Mutating a minibinder against a bacterial DUF1788 domain-containing protein

Target sequence: MSSLESTFELLRSQLKGTDALNPAKSDPVFYFIHAPEETLELKQKLPLWAAKLRQDDLQVQTASMAELAWKIIDQSGRWESWLEAEPDAEPTEINSAMRDVLRGDDGLIGEVAALVSEPVENRVLFLTDTGLLHPYFRVRTLESGLHDRVKVPMVIFYPGKRSGQYGLKFLGFYSVDGNYRSTLVGGTA

Starting binder: MTREERIISYIKLFKNFVKGQGPEKITKSEIELFKAFVQNESEKVKKEALEIFDEALKEIKKR

The predicted pose of the binder on its target:
Amino acid sequence: MSSLESTFELLRSQLKGTDALNPAKSDPVFYFIHAPEETLELKQKLPLWAAKLRQDDLQVQTASMAELAWKIIDQSGRWESWLEAEPDAEPTEINSAMRDVLRGDDGLIGEVAALVSEPVENRVLFLTDTGLLHPYFRVRTLESGLHDRVKVPMVIFYPGKRSGQYGLKFLGFYSVDGNYRSTLVGGTA
Amino acid sequence: MTREERIISYIKLFKNFVKGQGPEKITKSEIELFKAFVQNESEKVKKEALEIFDEALKEIKKR
């Protein structure tokens, strides 16, 4: 059994547990940790994994963090002006503007909250492309902003590795981002 | 702007982040994430993305 497949079977077992679907418990957030170079294989397997979970009577919805971010950027009306300014602008200026748009008025956190804040029986969200927003928006910012707002089990696919019991290293070599309290699957060795 | 144009513009903006010395650097690992993201796009989009990735890898090697 491949590393990804064994990680999925552990996730599947966790999602079948009664507490995973109980909105009265703490936020049901799961991190599926995988190597960055496994991302293509992972994305090819996601439809198959969703089909397996549907056999378990789970309703899988998939959302891309990158596409949610584009929705916000489109609604801001700022995209074309950023592209026109880019050749002559200081890079930190555009990066700061993009972060402000993604975080304003609940921003990207609010878009994800809209998918998970109302309980839906047997619904599971697969949240993908989380690594594509680094460094503009960190997964830890999302988790902090969703505190007590997750009523639908949410699986965050995280390209990186574990560091200790509660730490994650984005891409395996950025500084440890510690104190993850959510369920972690995969990312060993 | 079409979806294809937006994807390429986003990748270009991210590449210029490496060139412009943002707080984080693009890496080979991050390029793998973008490759997976565009896997189902047209051959035109994938070709343009590869050209951008080649430029980004050159910038990384200079450091």

All structures and binding effects here are computed predictions, not measurements.

1. Put plainly, is R6F/F37G predicted to help or harm binding? Result: Harm. In the starting binder, Arg6 on the first helix lies against target Trp70 and forms a salt bridge with Asp74, while Phe37 on the second touches target Ala66, Trp70, Asp129 and Leu132. The variant has no reliable pose, perhaps from losing the charge, the ring or both.

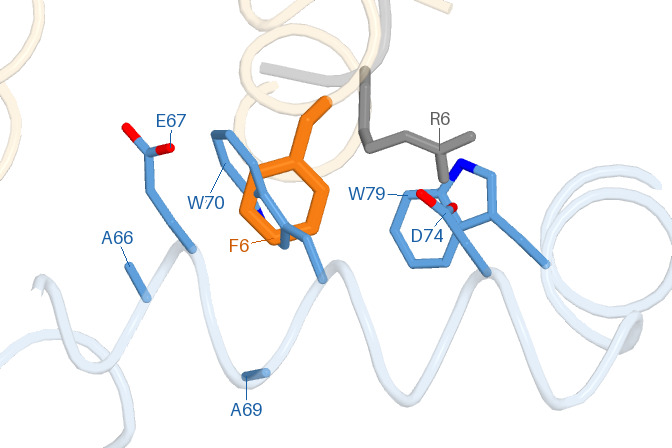
R6F near target Trp70 and Asp74, with the variant overlaid on the earlier pose (old side chain gray, new orange, target residues blue). Dashes in these pictures mark polar contacts in a single prediction; a bond that most other predictions lack is treated as absent in the text.

2. If you tried E30D/L33P, what would you expect for binding? Result: A predicted decline. On the binder's second helix, Glu30 grazes target His134 and Leu171, and Leu33 rests on Thr39 and Gly131. Aspartate shortens the reach and proline can bend a helix, but no dependable pose emerges to tell these effects apart.

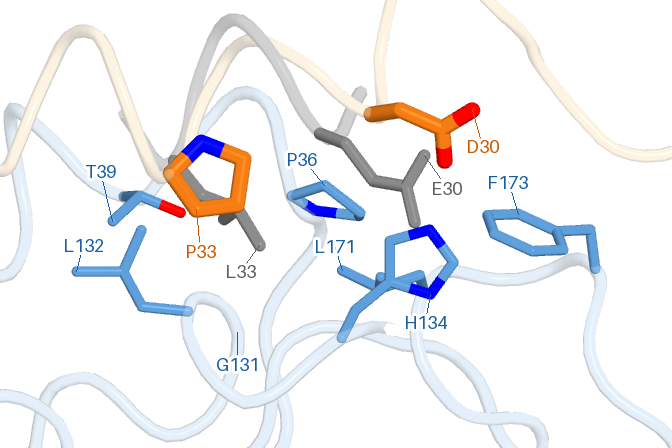
E30D/L33P near target Thr39, Gly131, His134 and Leu171.

3. Is F34M/F37Y modelled as a weaker or stronger partner for the target? Result: Weaker, it appears, with its placement uncertain. Both original binder phenylalanines touch target Leu132. That hydrophobic spot may be ill suited to a flexible methionine, an added hydroxyl or both.

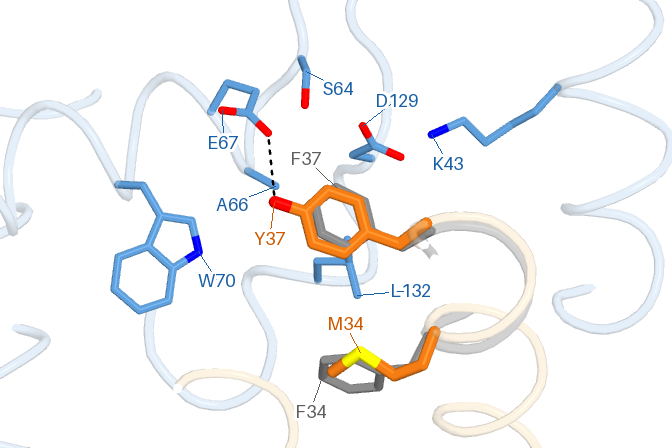
F34M/F37Y near target Trp70, Asp129 and Leu132.

4. Would F17L/K25L/E30Q be expected to help or hurt the interaction? Result: Neither, really, so the starting binder stays. Binder Leu17 keeps target Pro135 but loses Asn95, Gln30 settles against His134, and loop position 25 makes no lasting contact either way. Binder Tyr10 also leaves target Trp79. Small gains and losses may cancel.

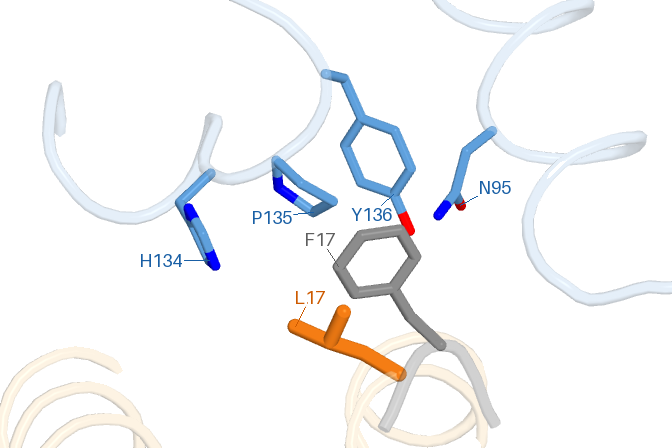
F17L near target Asn95 and Pro135.

5. Does T27S/L33P help or harm predicted binding? Result: It helps, and this variant becomes the best design so far. Binder loop residue 27 gives up target Phe173, and Pro33 keeps Gly131 but loses Thr39, so the contacts do not explain the gain. Proline is evidently tolerated here, which casts suspicion on E30D in variant 2.

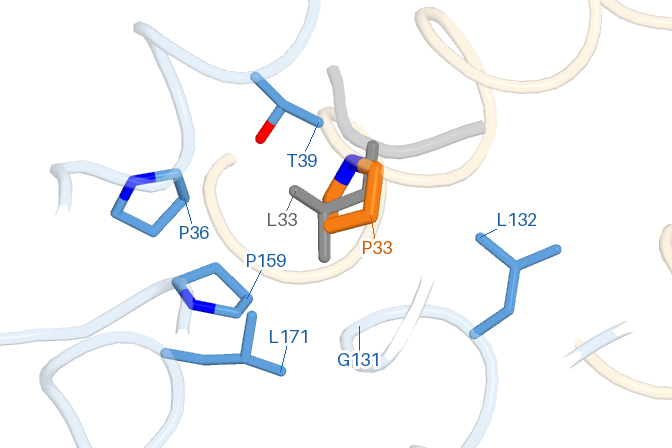
L33P near target Thr39, Gly131 and Leu132.

6. What would you anticipate for binding with A36S? Result: A predicted decline. Like alanine, Ser36 on the binder's second helix touches target Thr39 and Leu40. Elsewhere, binder Pro33 gains target Leu132 and binder Phe14 loses His134. A hydroxyl probably suits the leucine's nonpolar surface less well, and serine is also a poorer helix former.

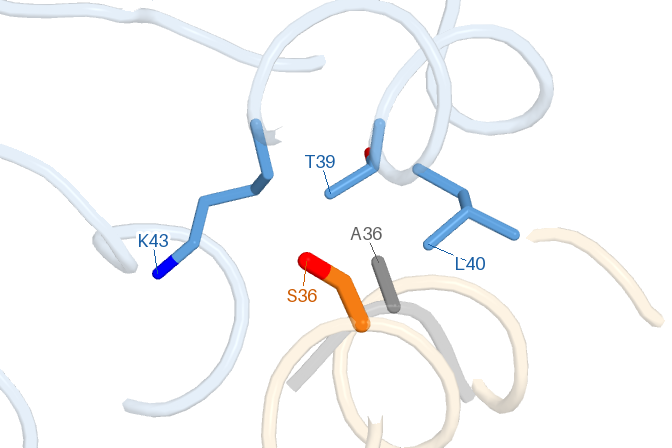
A36S near target Thr39 and Leu40.

7. Is the F17V/F37N variant predicted to be a weaker or stronger partner? Result: Much weaker, it appears. In the best design so far, Phe17 lies against target Asn95, His134 and Pro135, and Phe37 reaches Trp70 and Leu132. The variant cannot be placed reliably, plausibly because both helices lose an aromatic anchor.

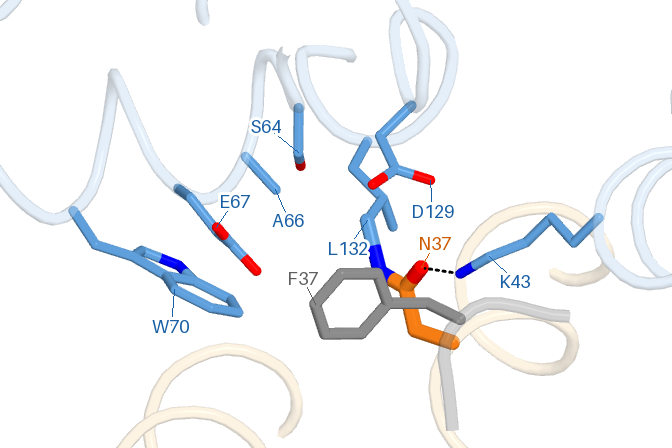
F37N near target Ala66, Trp70, Asp129 and Leu132.

8. Would F14I/A36E help or hurt the modelled interaction? Result: Hurt, and badly, leaving no trustworthy pose. Binder Phe14 had covered target His134 and Pro135, whose rings isoleucine may fit poorly. Glutamate at binder position 36 would bring bulk and charge beside target Leu40. Either mutation could be responsible.

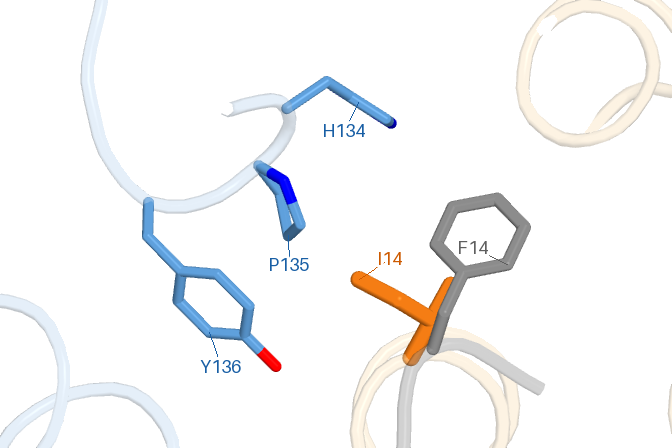
F14I near target His134 and Pro135.

9. Is L13N predicted to help or harm binding? Result: Harm. Leu13, on the binder's first helix, sits against target Trp79, Leu83 and Glu86, whereas Asn13 hydrogen-bonds to Asn95 and Tyr136. Binder Met1 gains target Leu83, and binder Asn16 stops resting on Glu86. The new hydrogen bonds apparently do not repay the lost hydrophobic packing.

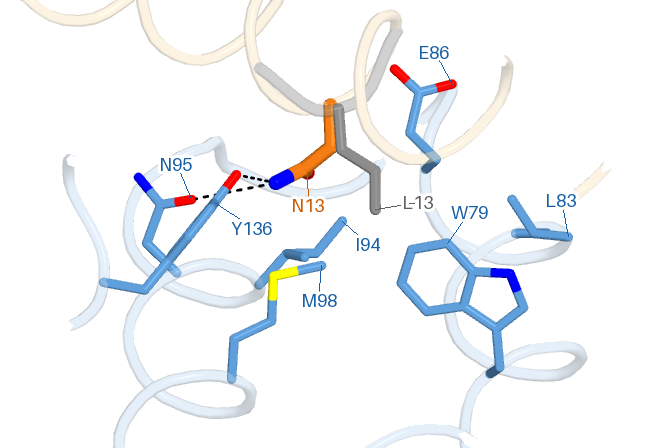
L13N among target Trp79, Leu83, Asn95 and Tyr136.

10. If you tried Y10L, how would you expect binding to change? Result: A steep predicted decline, with no credible pose. Tyr10, on the binder's first helix, nestles among target Trp70, Trp79 and Tyr136 and hydrogen-bonds to the backbone of Leu132. Leucine offers neither ring nor hydroxyl, so this lone mutation suggests that Tyr10 is a central anchor.

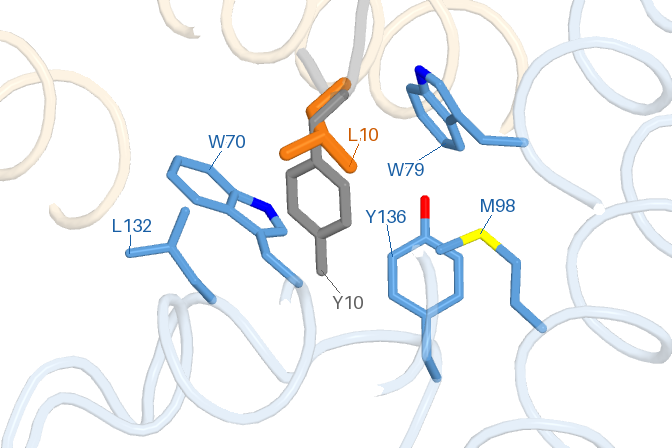
Y10L among target Trp70, Trp79, Leu132 and Tyr136.

11. Does R3L/L13F/S29L make a weaker or stronger partner in the predictions? Result: Far weaker, it appears, and its position is unresolved. Leucines cannot reproduce binder Arg3's salt bridge to target Glu67 or binder Ser29's hydrogen bond to the Leu171 backbone. Position 13 also grows beside target Trp79 and Leu83, so no single cause stands out.

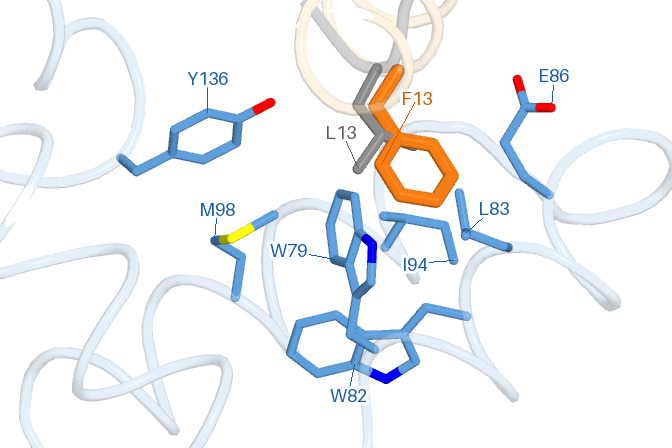
L13F near target Trp79, Trp82, Leu83 and Glu86.

12. Would E24K be expected to help or hurt the interaction? Result: Help, and it is carried forward into the best design so far. Neither glutamate nor lysine at this binder loop position touches the target consistently, so contacts offer no explanation. The charge reversal might suit the target's acidic site from a distance, or might steady the binder itself.

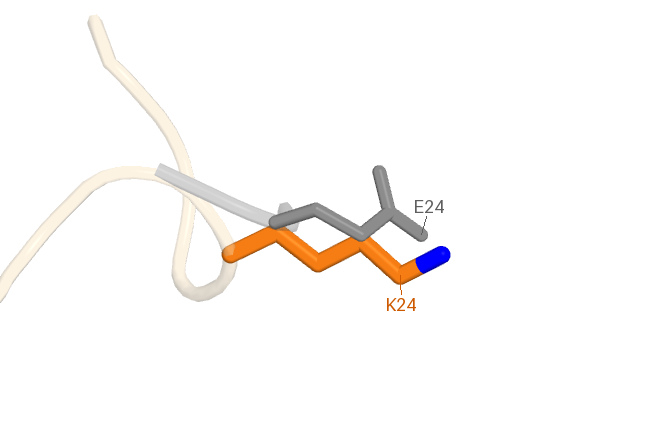
E24K, with no target residue near enough to be drawn.

13. Put plainly, does F17T/E30D/P33N help or harm predicted binding? Result: It does great harm, and no convincing pose remains. Binder Phe17 had rested on target His134 and Pro135, Glu30 had hydrogen-bonded to His134 and touched Phe173, and Pro33 had met Gly131. Shortening residues 17 and 30 may uncover His134, though the three mutations cannot be judged separately.

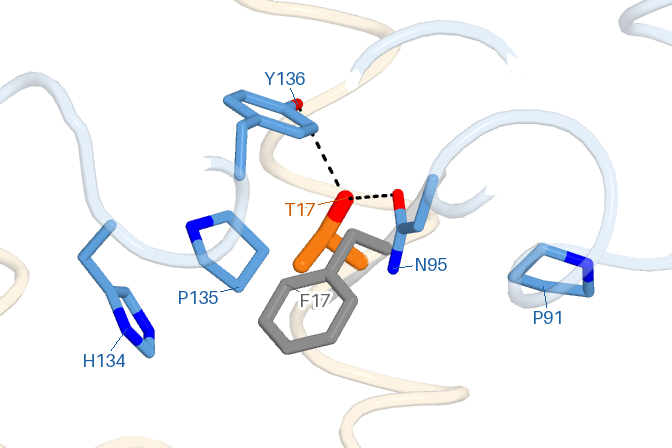
F17T near target His134 and Pro135.

14. What outcome for binding would you anticipate from R6K/L13F/F17Y? Result: A predicted improvement, and all three mutations join the best design so far. Binder Phe13 keeps leucine's contacts with target Trp79, Trp82, Leu83 and Glu86 and adds Ile94 and Met98. Lys6 leaves target Trp70 but preserves the Asp74 salt bridge, Tyr17 stays on His134 and Pro135, and binder Lys15 gains a salt bridge to Glu86. Fuller hydrophobic packing is a plausible cause, though it is not isolated. L13F alone now seems unlikely to explain variant 11.

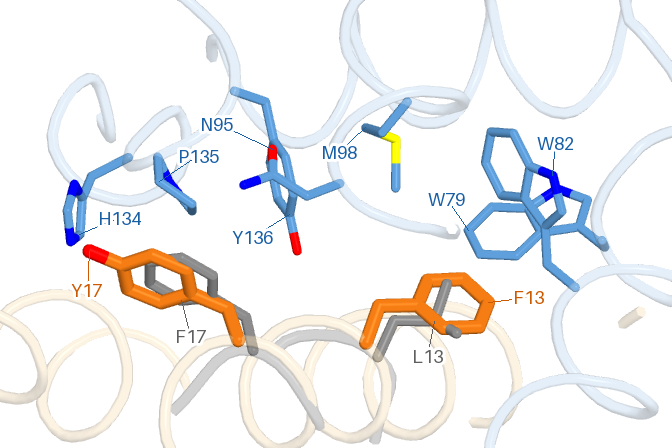
L13F/F17Y near target Trp79, Trp82, Met98, His134 and Pro135.

15. Is I26V/E32Y modelled as a weaker or stronger partner? Result: Much weaker, it appears, without a reliable pose. Binder Ile26, in the loop, has no persistent target contact, while Glu32 on the second helix lies against target Pro36 and Glu37. A bulky ring may fit poorly there, or valine may unsettle the loop.

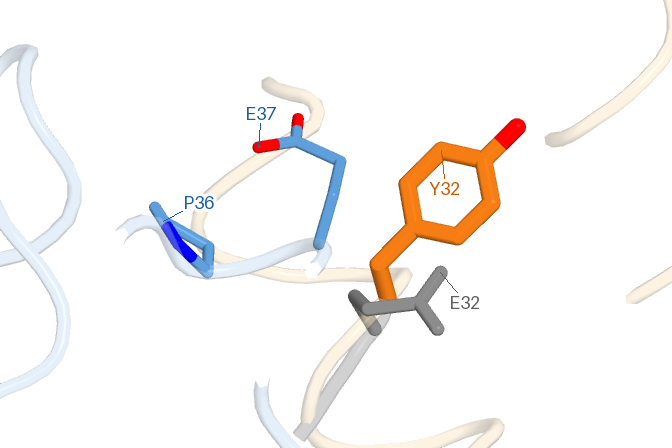
E32Y near target Pro36 and Glu37, with the variant overlaid on the earlier pose.

16. Would F13M/F14Y/Q39L help or hurt the predicted interaction? Result: Hurt, severely. Binder Met13 loses target Trp79, although its backbone gains a hydrogen bond to Tyr136. Tyr14 stays on target His134 and Pro135, and Leu39 on Leu40. Binder Met1 loses target Leu83, and the salt bridge from binder Lys15 to Glu86 disappears. These losses may contribute, but hardly explain so large a drop.

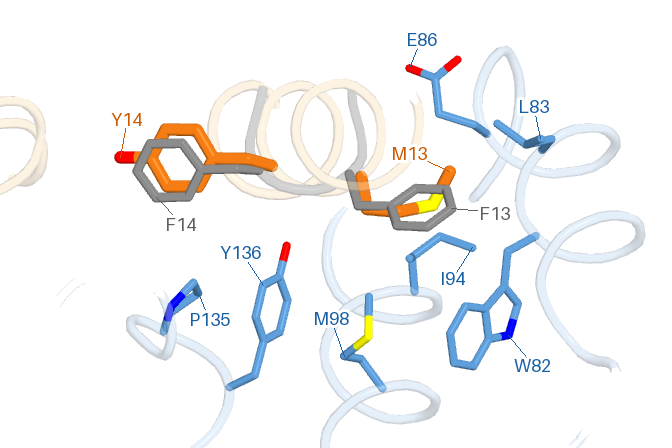
F13M/F14Y near target Trp82, Leu83, Met98 and Pro135.

17. Is S29N predicted to help or harm binding? Result: Neither, really, and serine stays. Early in the binder's second helix, Asn29 keeps serine's contact with target Pro36, adds Leu171 and Phe173, and hydrogen-bonds to the Leu171 backbone. The site seems to accept either small polar residue without rewarding the extra contact.

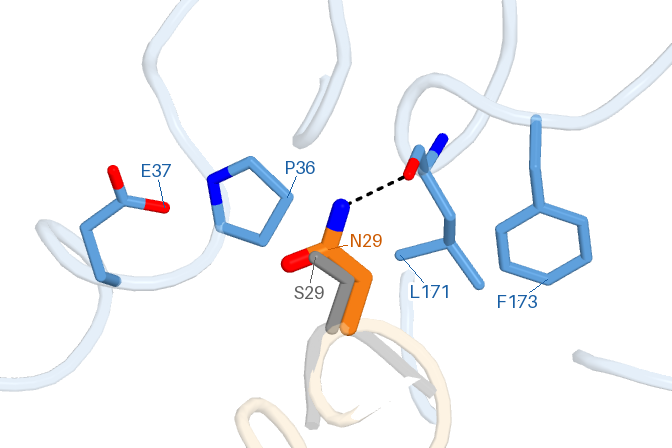
S29N near target Pro36, Leu171 and Phe173.

18. If you tried G20S/E32Y, what would you expect for binding? Result: A large predicted decline, with the binder in a different pose. Binder residue 20, on the first helix, now brushes target Leu40 instead of Pro91. Residue 32 moves from target Pro36 and Glu37 to Trp70, Trp79 and Leu83, and its backbone hydrogen-bonds to Tyr136. The tyrosine may favor a competing arrangement. E32Y is shared with variant 15, making it a suspect, though it is never tested alone.

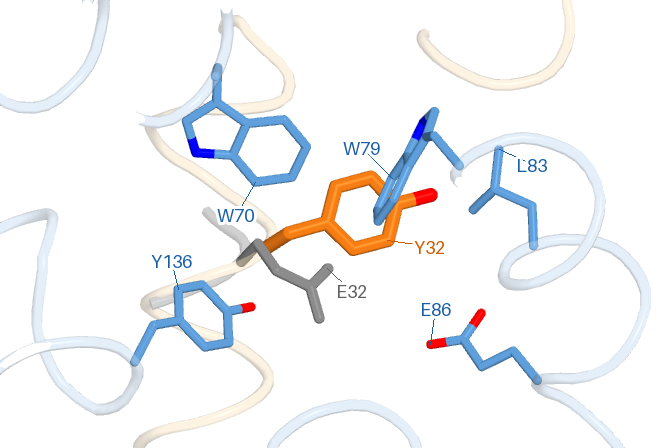
E32Y near target Trp70, Trp79, Leu83 and Tyr136, with the old binder overlaid on the new pose.

The best design overall is variant 14, which carries R6K/L13F/F17Y/E24K/T27S/L33P. It is predicted to bind far better than the starting binder, and its interface is modelled with confidence.

Final binder: MTREEKIISYIKFFKNYVKGQGPKKISKSEIEPFKAFVQNESEKVKKEALEIFDEALKEIKKR

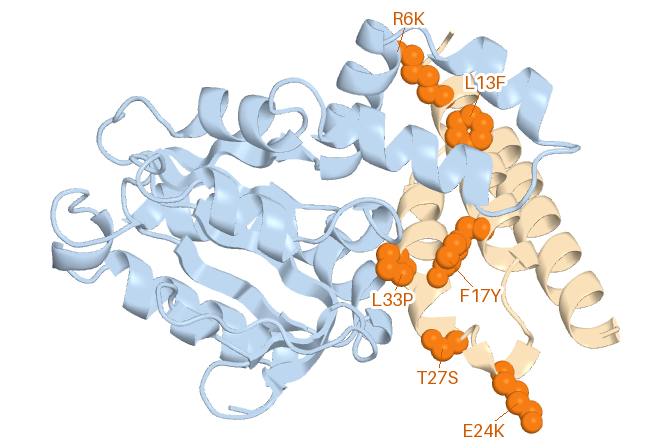
The final complex, with the target pale blue, the binder pale orange and side chains that differ from the start as orange spheres.

The predictions favor an aromatic core on the binder's first helix. Tyr10 fits among target Trp70, Ile73, Met98 and Tyr136 and hydrogen-bonds to the Leu132 backbone. Position 13 suits a large hydrophobic side chain, with phenylalanine reaching target Trp79, Trp82, Leu83, Ile94 and Met98. Binder Phe14 and Tyr17 cover target His134 and Pro135, although leucine at 17 is tolerated in one combination. Around this core, positive side chains at binder positions 3, 6 and 15 pair with target Glu67, Asp74 and Glu86, and lysine is preferred to glutamate at 24.

On the second helix, the favored designs keep Phe34 and Phe37 against target Leu132, Ala36 against Thr39 and Leu40, a small polar residue at 29, and glutamate at 30 within reach of His134. The clearest mutations to avoid, each predicted to weaken binding on its own, are Y10L, L13N and A36S. E30D, E32Y and replacements of Phe14 or Phe37 also fare poorly, but are only tested alongside other mutations.